Substitutions in a minibinder against ribonuclease VapC

The target is ribonuclease VapC, with the sequence: MTPSYLIDTDWIIHYLNGQEEIVKRLVALRKEGLAISVISLAELYEGVYYSTNPKGDKKALDDFLTGVLILGLEDEICKIFGKERGKLRKLKIVIGDFDLLIAATCLCYNLTLLTNNIKHFKIVEKLNIISINKPHK

The starting minibinder has the sequence: MNFSKPNRLFFKGLAEEFKKYLAEQGYDSDSEAFTDREAARDALGLNDKQADMFIAYLEQEAQ

The two are predicted to dock like this:
């Protein structure tokens, strides 16, 4: 287990759209190990197969994937998901299933999540987040 | 071989990093070390597929 970062779907989409700040950040972080969840992969394929240019989008995605580890859903991730959902329900906090599975993957492997969806993820205790567009003091 | 825009930007970033690394090691920017696949792979922490793509990128940019 060598990755340090899990890339959320929004950053991957920005990369695939050629957003230079995202590309430069991923270049800088690559040596510490980049991963994505199979959940993000599923969302990316949804975009590819509904796109007006599926062959081109598939090629760009395939090239991106050469440099990342794809993490599936393991039993421990599912346990973390259940525990966090239960805790959040007691606090009356709603988070989407995909987001919580991504967060659970980060917690399971102690990964830092790369995302601009800070409001979605900051409610998950102990989750380390890096964002580019986050206002910071 | 045609690189998509995001992958061209990614490899451009790698090329800039490799130039900085070689300069720190005392090489000129025109050194043949810049196109050495094994040196690039090791210095940039690439897998073999990425190293092949990086060298292909460099060859296309030289044309």
């Amino acid at each position: 287990m060598t990755p340090s970062y899990l890339i959320d779907t929004d950053w991957i989409i920005h990369y695939l759209n050629g957003q230079e700040e995202i590309v430069k950040r991923l270049v800088a972080l690559r040596k510490e190990g980049l991963a994505i969840s199979v959940i993000s992969l599923a969302e990316l394929y949804e975009g590819v197969y509904y796109s007006t240019n599926p062959k081109g989008d598939k090629k760009a995605l395939d090239d991106f994937l050469t440099g990342v580890l794809i993490l599936g859903l393991e039993d421990e991730i599912c346990k973390i998901f259940g525990k966090e959902r239960g805790k959040l329900r007691k606090l009356k906090i709603v988070i989407g299933d995909f987001d919580l599975l991504i967060a659970a993957t980060c917690l399971c492997y102690n990964l830092t999540l790369l995302t601009n969806n800070i409001k979605h993820f900051k409610i998950v205790e102990k989750l380390n987040i890096i964002s580019i567009n986050k206002p910071h003091k | 071989m045609n690189f998509s825009k995001p992958n061209r930007l990614f490899f451009k970033g790698l090329a800039e990093e490799f130039k900085k690394y070689l300069a720190e090691q005392g090489y000129d920017s025109d050194s043949e070390a810049f196109t050495d696949r094994e040196a690039a792979r090791d210095a940039l922490g690439l897998n073999d597929k990425q190293a092949d793509m990086f060298i292909a990128y460099l060859e296309q940019e030289a044309q």

All structures and binding outcomes described here are computed predictions, and none has been measured.

(1) The first variant combines F10Y, G13Q, A43G and L44F. In the starting binder, F10 rests against target Y15 and V27, G13 grazes target V27, and the backbones of A43 and L44 hydrogen-bond to target K31 and R30, respectively. Predicted affinity decreases, so the starting design remains the parent sequence. Although Y10 adds contact with target V23 and Q13 with target K24, G43 loses the hydrogen bond to K31, and binder E17 loses its salt bridge to the same lysine. These polar losses may outweigh the added packing.

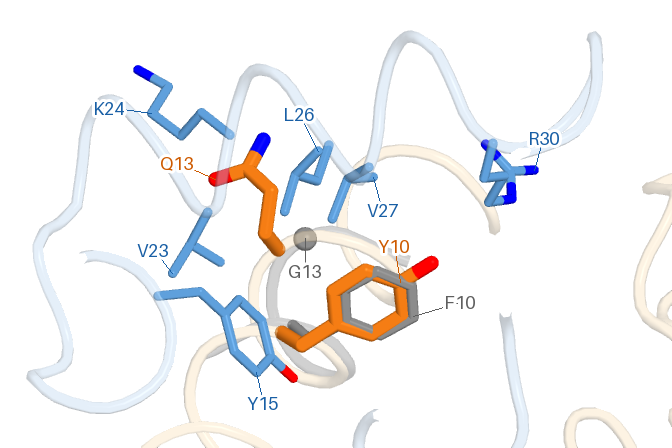
F10Y and G13Q near target Y15, V23, K24 and V27, with old side chains in gray, new ones in orange and target residues in blue. Dashes in these pictures mark polar contacts in a single prediction; the text counts only contacts that most of the models share.

(2) M1V, E17V, N47R and Q50I are introduced together. M1 has no stable partner, E17 in the first helix forms salt bridges with target R30 and K31, N47 hydrogen-bonds to the backbone of target T66, and Q50 lies against target G67. The set is predicted to weaken binding greatly, and the variant cannot be placed reliably on the target. Valine cannot form salt bridges, which makes E17V a plausible cause, though its effect is not isolated.

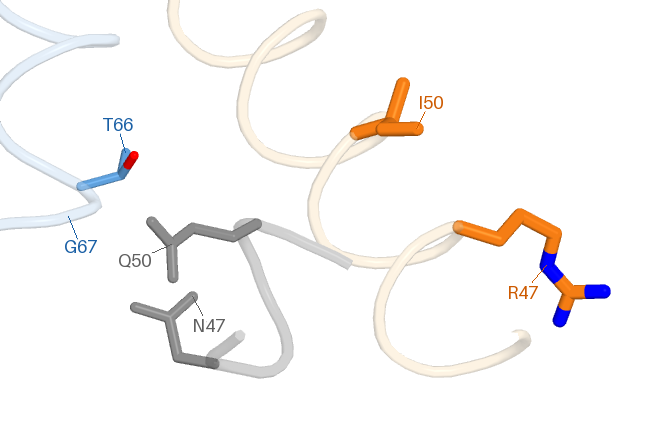
N47R and Q50I overlaid on the parent pose, beside target T66 and G67.

(3) K5N changes a residue that only brushes target G18, and L44D one whose backbone hydrogen-bonds to target R30. This variant is a far poorer predicted binder. With no well-defined binding position, there are no new contacts to explain the result. A charge in place of leucine might disturb the packing of the binder's second helix, but K5N could also contribute.

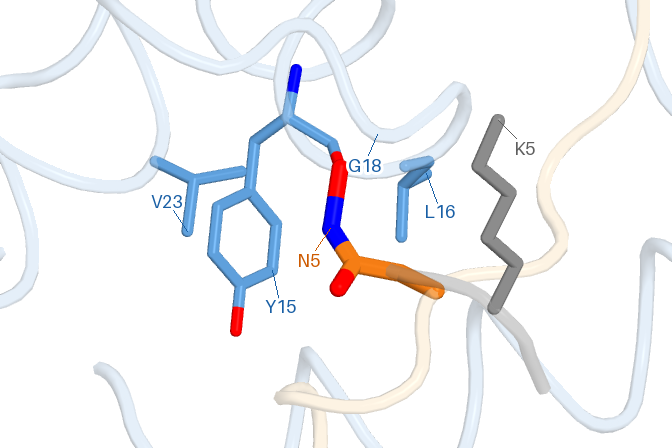
K5N with target Y15, L16, G18 and V23.

(4) The single substitution M53K replaces a third-helix methionine that lies against target D63. Predicted affinity decreases, even though K53 forms a salt bridge with D63 and binder N7 gains a hydrogen bond to it. The ion pair may fail to repay the cost of stripping water from the charges and giving up methionine's nonpolar packing.

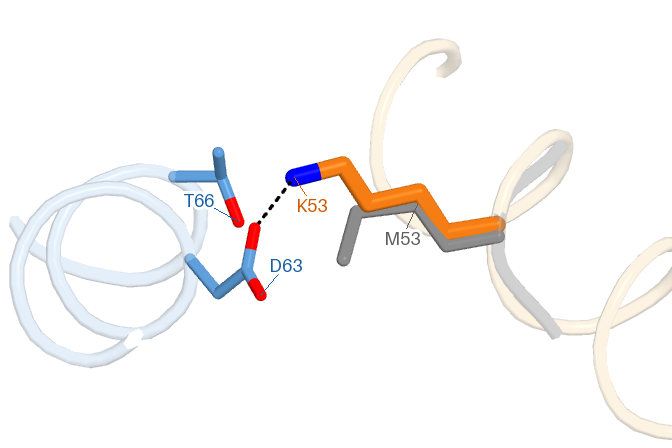
M53K beside target D63 and T66.

(5) E17H alone replaces the glutamate that pairs with target R30 and K31. The substitution is predicted to weaken binding sharply, and no dependable model of the complex results. Histidine is mostly uncharged at neutral pH, so the likely cause is the loss of a negative charge facing these basic residues.

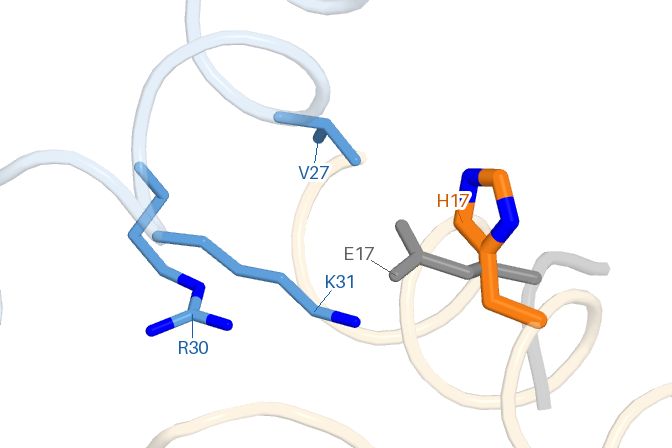
E17H with target V27, R30 and K31.

(6) The next variant carries F10W, L14T, E17Y and Q50I. In the parent sequence, F10 contacts target Y15 and V27, L14 leans on target R30, E17 pairs with target R30 and K31, and Q50 meets target G67. Predicted affinity decreases greatly, and the binder's placement becomes uncertain. Removing the glutamate may be enough to account for this, so little can be inferred about the other substitutions.

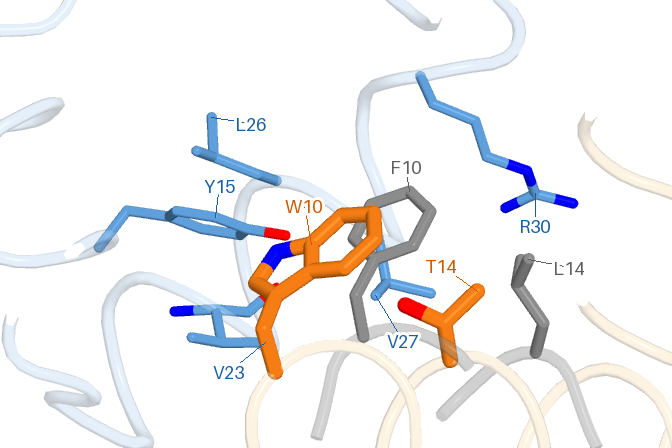
F10W and L14T overlaid on the parent pose, near target Y15, V27 and R30.

(7) L9W enlarges a leucine that sits against target G18 and V23, while E17V removes the charged partner of target R30 and K31. The result is a much poorer predicted binder with no reliable bound arrangement. The missing charge is again a likely reason, and any crowding by tryptophan cannot be separated from it.

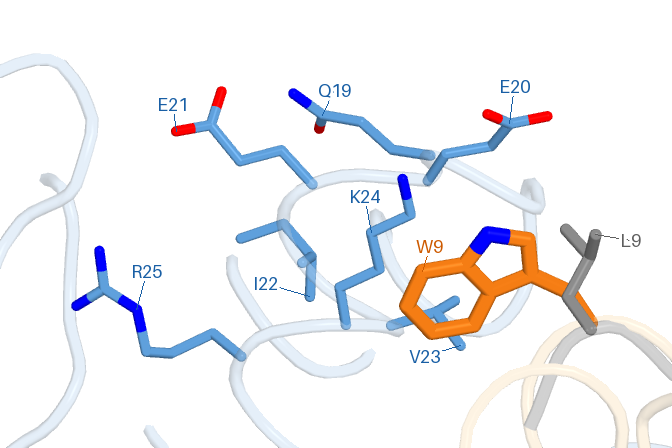
L9W overlaid on the parent pose, near target E20, V23 and K24.

(8) M1Q and Y27L alter binder loop residues that make no lasting contact with the target. Predicted affinity increases, and this variant becomes the parent sequence. Neither new residue engages the target steadily, so the contacts do not explain the gain.

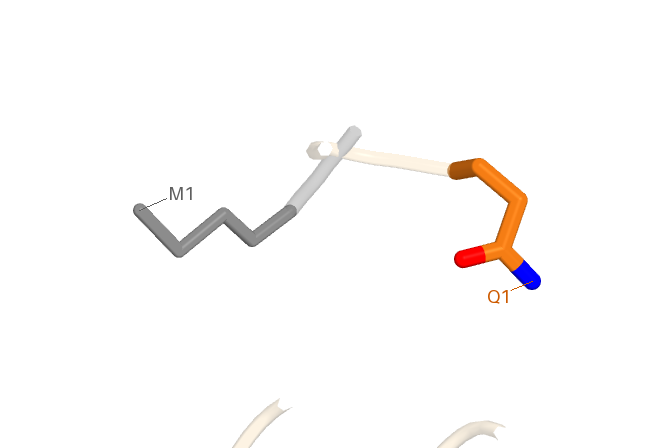
M1Q with the earlier binder overlaid on the variant's pose, and no target residue near enough to draw.

(9) N2F, S4M, F10S and N47H come next. N2 and S4 lightly touch target K59 and A60, respectively, F10 rests on target Y15 and V27, and N47 hydrogen-bonds to the backbone of target T66. Together the substitutions are predicted to weaken binding severely, leaving no trustworthy placement. Serine is too small and polar to cover the surface that phenylalanine occupies, a likely contributor, although the other changes may share responsibility.

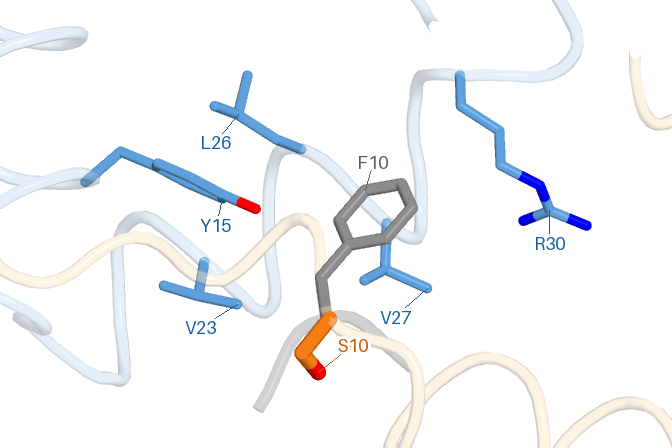
F10S overlaid on the parent pose, facing target Y15, V23 and V27.

(10) K49Q removes the charge from a third-helix residue lying against target T66. Predicted affinity is essentially unchanged, and the parent sequence keeps K49. Glutamine makes the same contact, which suggests that this packing does not depend on a positive charge.

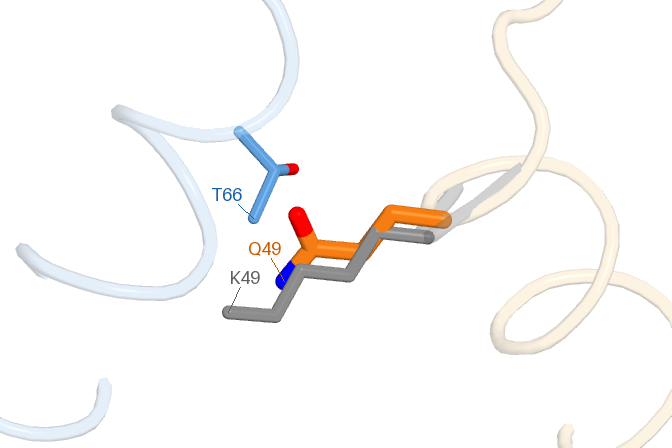
K49Q beside target T66.

(11) F3L replaces a phenylalanine in the binder's N-terminal loop that has no consistent target contact. The variant is a better predicted binder and becomes the parent sequence. L3 now lies against target D63, perhaps because the smaller side chain fits more easily in this loop arrangement.

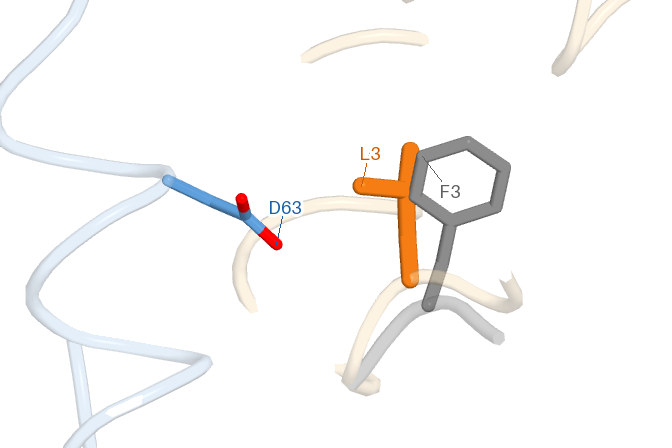
F3L beside target D63.

(12) E17Y, this time alone, replaces the salt-bridge partner of target R30 and K31. Predicted affinity decreases steeply. Y17 settles against target V27 without the salt bridges, while binder L3 loses its packing with target D63 and binder S4 gains packing with target A60. Aromatic contact appears to be a poor exchange for charge pairing here.

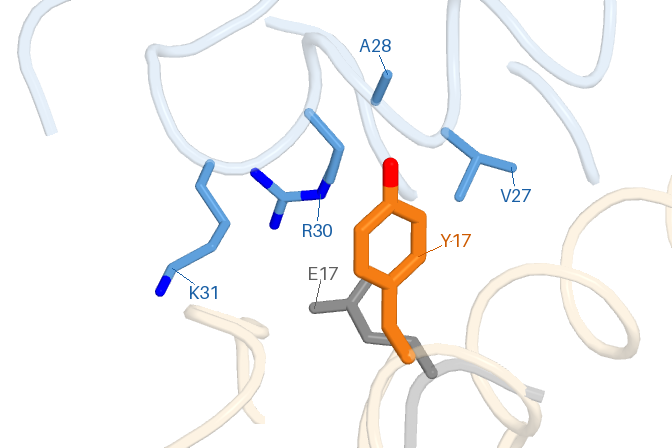
E17Y with target V27, A28, R30 and K31.

(13) This variant combines L3F, P6G, N7T and E32P. L3 contacts target D63, P6 rests on target Y15 and L16, N7 hydrogen-bonds to target Y15 and the backbone of target A60, and E32 lies in a loop without a steady partner. The combination is predicted to strengthen binding and becomes the parent sequence, undoing F3L. F3, G6 and T7 touch the target only lightly, and P32 makes no stable contact, while binder L9 gains packing against target V23. These mostly lighter contacts do not explain the gain well. The glycine and proline changes may adjust the backbone, but no single substitution can be credited.

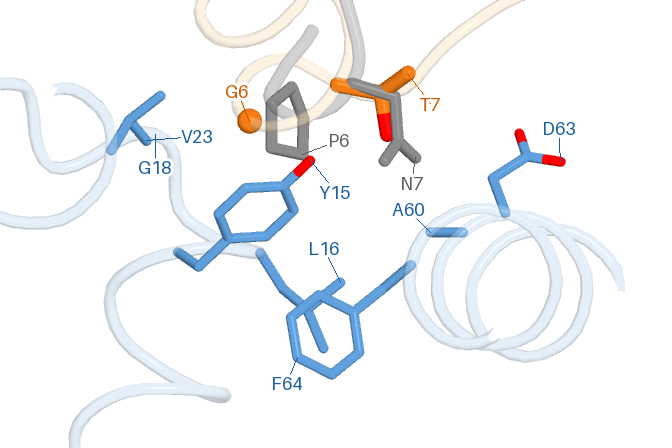
P6G and N7T near target Y15, L16, A60 and D63.

(14) N2Q lengthens a loop residue that grazes target K59. Predicted binding stays about the same, and the substitution is not retained. Q2 forms a backbone hydrogen bond to K59, which may be worth little so near the end of the chain.

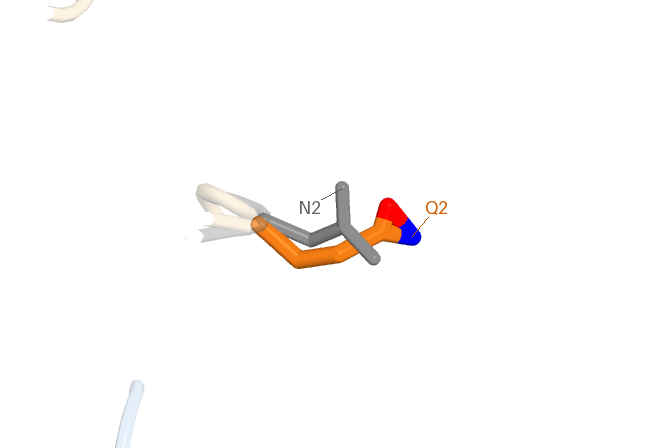
N2Q, with no target residue close enough to be drawn.

(15) L9A and L14F change first-helix leucines, L9 lying against target G18 and V23 and L14 against target R30. A large decrease in predicted affinity follows. A9 keeps only V23, F14 still meets R30, and binder F10 gains target L26. However, binder A43 loses its hydrogen bond to target K31, and binder Q50 its packing with target T66. Shrinking one side chain while enlarging another may shift how the whole binder sits.

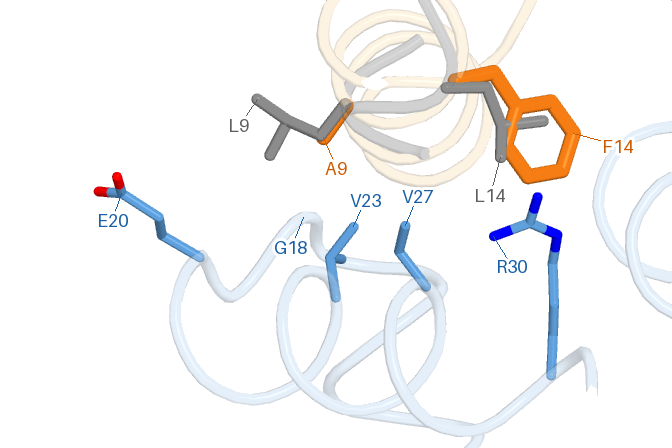
L9A and L14F with target G18, V23, V27 and R30.

(16) G45S adds a small side chain at a loop position that skims target K31. The variant is neither a clearly better nor a clearly poorer predicted binder, and the parent sequence stands. S45 makes fuller contact with K31, apparently too modest an addition to matter.

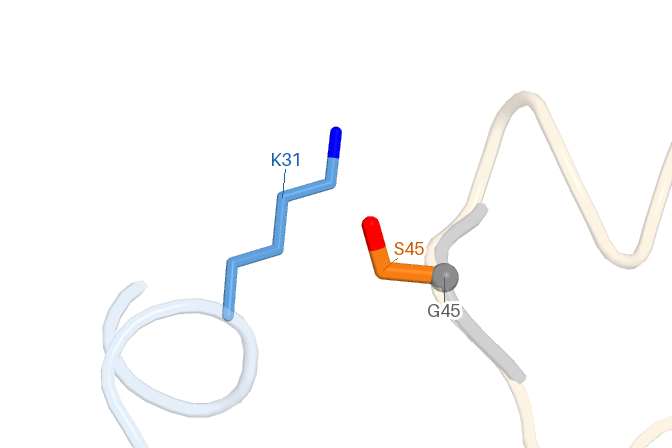
G45S beside target K31.

(17) N2L puts a hydrophobic side chain where asparagine lightly touches target K59. Predicted affinity holds roughly level, and N2 stays. Leucine makes the same marginal contact, and together with N2Q this suggests that the side chain here contributes little.

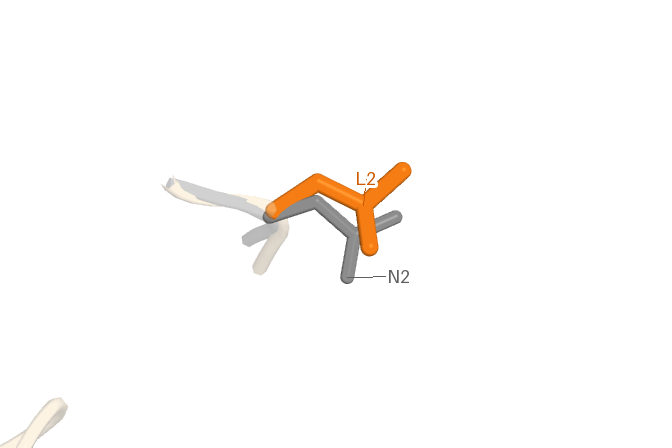
N2L, with no target residue within drawing range.

(18) N2D is paired with F10L. N2 brushes target K59, while F10 in this parent sequence covers target Y15, V23 and V27. The pair is predicted to weaken binding. D2 remains peripheral, L10 loses V23, and binder A43 loses its hydrogen bond to target K31, although binder G6 and T7 gain hydrogen bonds to target Y15 and binder K5 meets target N17. Since position 2 tolerates other changes, leucine's smaller surface is the likelier cause, but an effect of the new charge near target D63 cannot be excluded.

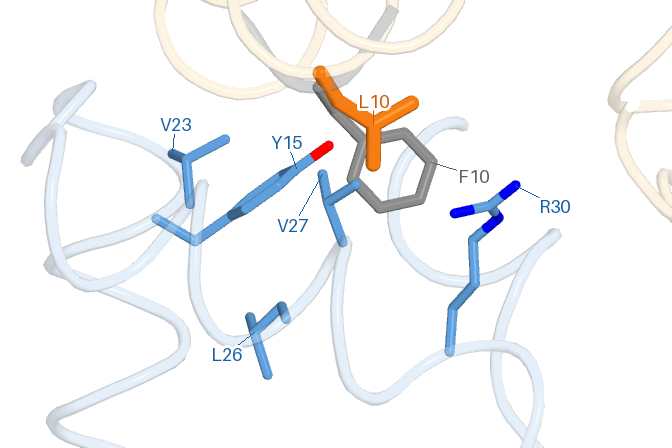
F10L facing target Y15, V23 and V27.

(19) E17Q neutralizes the partner of target R30 and K31, and A43L enlarges a residue whose backbone hydrogen-bonds to K31. Predicted affinity decreases, and the parent sequence is kept. L43 preserves the backbone bond, while Q17 offers a hydrogen bond to R30 in place of the salt bridges. Binder F10 gains contact with R30, and binder Y21 a hydrogen bond to K31. This partial compensation may explain why the loss is milder than with other replacements of E17, though A43L is not tested separately.

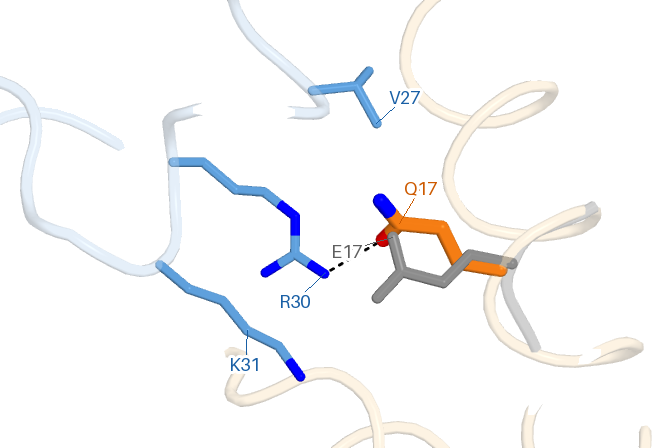
E17Q with target V27, R30 and K31.

The best design overall is variant 13, a far better predicted binder than the start, from which it differs by M1Q, P6G, N7T, Y27L and E32P. Its sequence is: QNFSKGTRLFFKGLAEEFKKYLAEQGLDSDSPAFTDREAARDALGLNDKQADMFIAYLEQEAQ

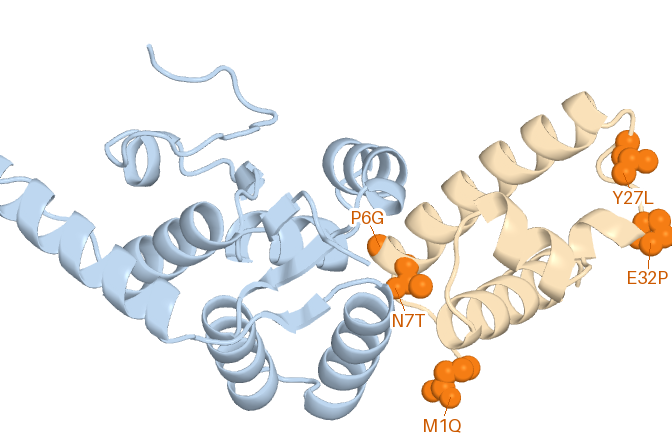
The whole final complex, with the target in pale blue, the binder in pale orange and side chains that differ from the start as orange spheres.

The predictions most clearly favor a negative charge at binder position 17, where glutamate pairs with target R30 and K31. Histidine or tyrosine alone greatly lowers predicted affinity. In the confidently modelled final interface, the backbones of binder A43 and L44 engage the same basic residues, and several poorer predicted binders lose the A43 hydrogen bond.

They also favor well-sized hydrophobic side chains along the binder's first helix: leucine at 9 against target G18 and V23, phenylalanine at 10 across target Y15, V23 and V27, and leucine at 14 against target R30. Every variant altering these positions is a poorer predicted binder, although each carries more than one substitution. Nearby, binder K5 rests on target G18.

Binder N47, K49, Q50 and M53 complete the interface around target T66. Methionine is favored over lysine at 53, despite the neighboring target D63, whereas position 49 accepts glutamine. Binder loop positions 2 and 45 also tolerate the single substitutions tried, and the predicted gains come from variants that change the N-terminal region, with or without loop residues off the interface. The predictions thus favor varying the periphery, and disfavor trading the E17 charge or the first helix's hydrophobic fit for extra contacts elsewhere.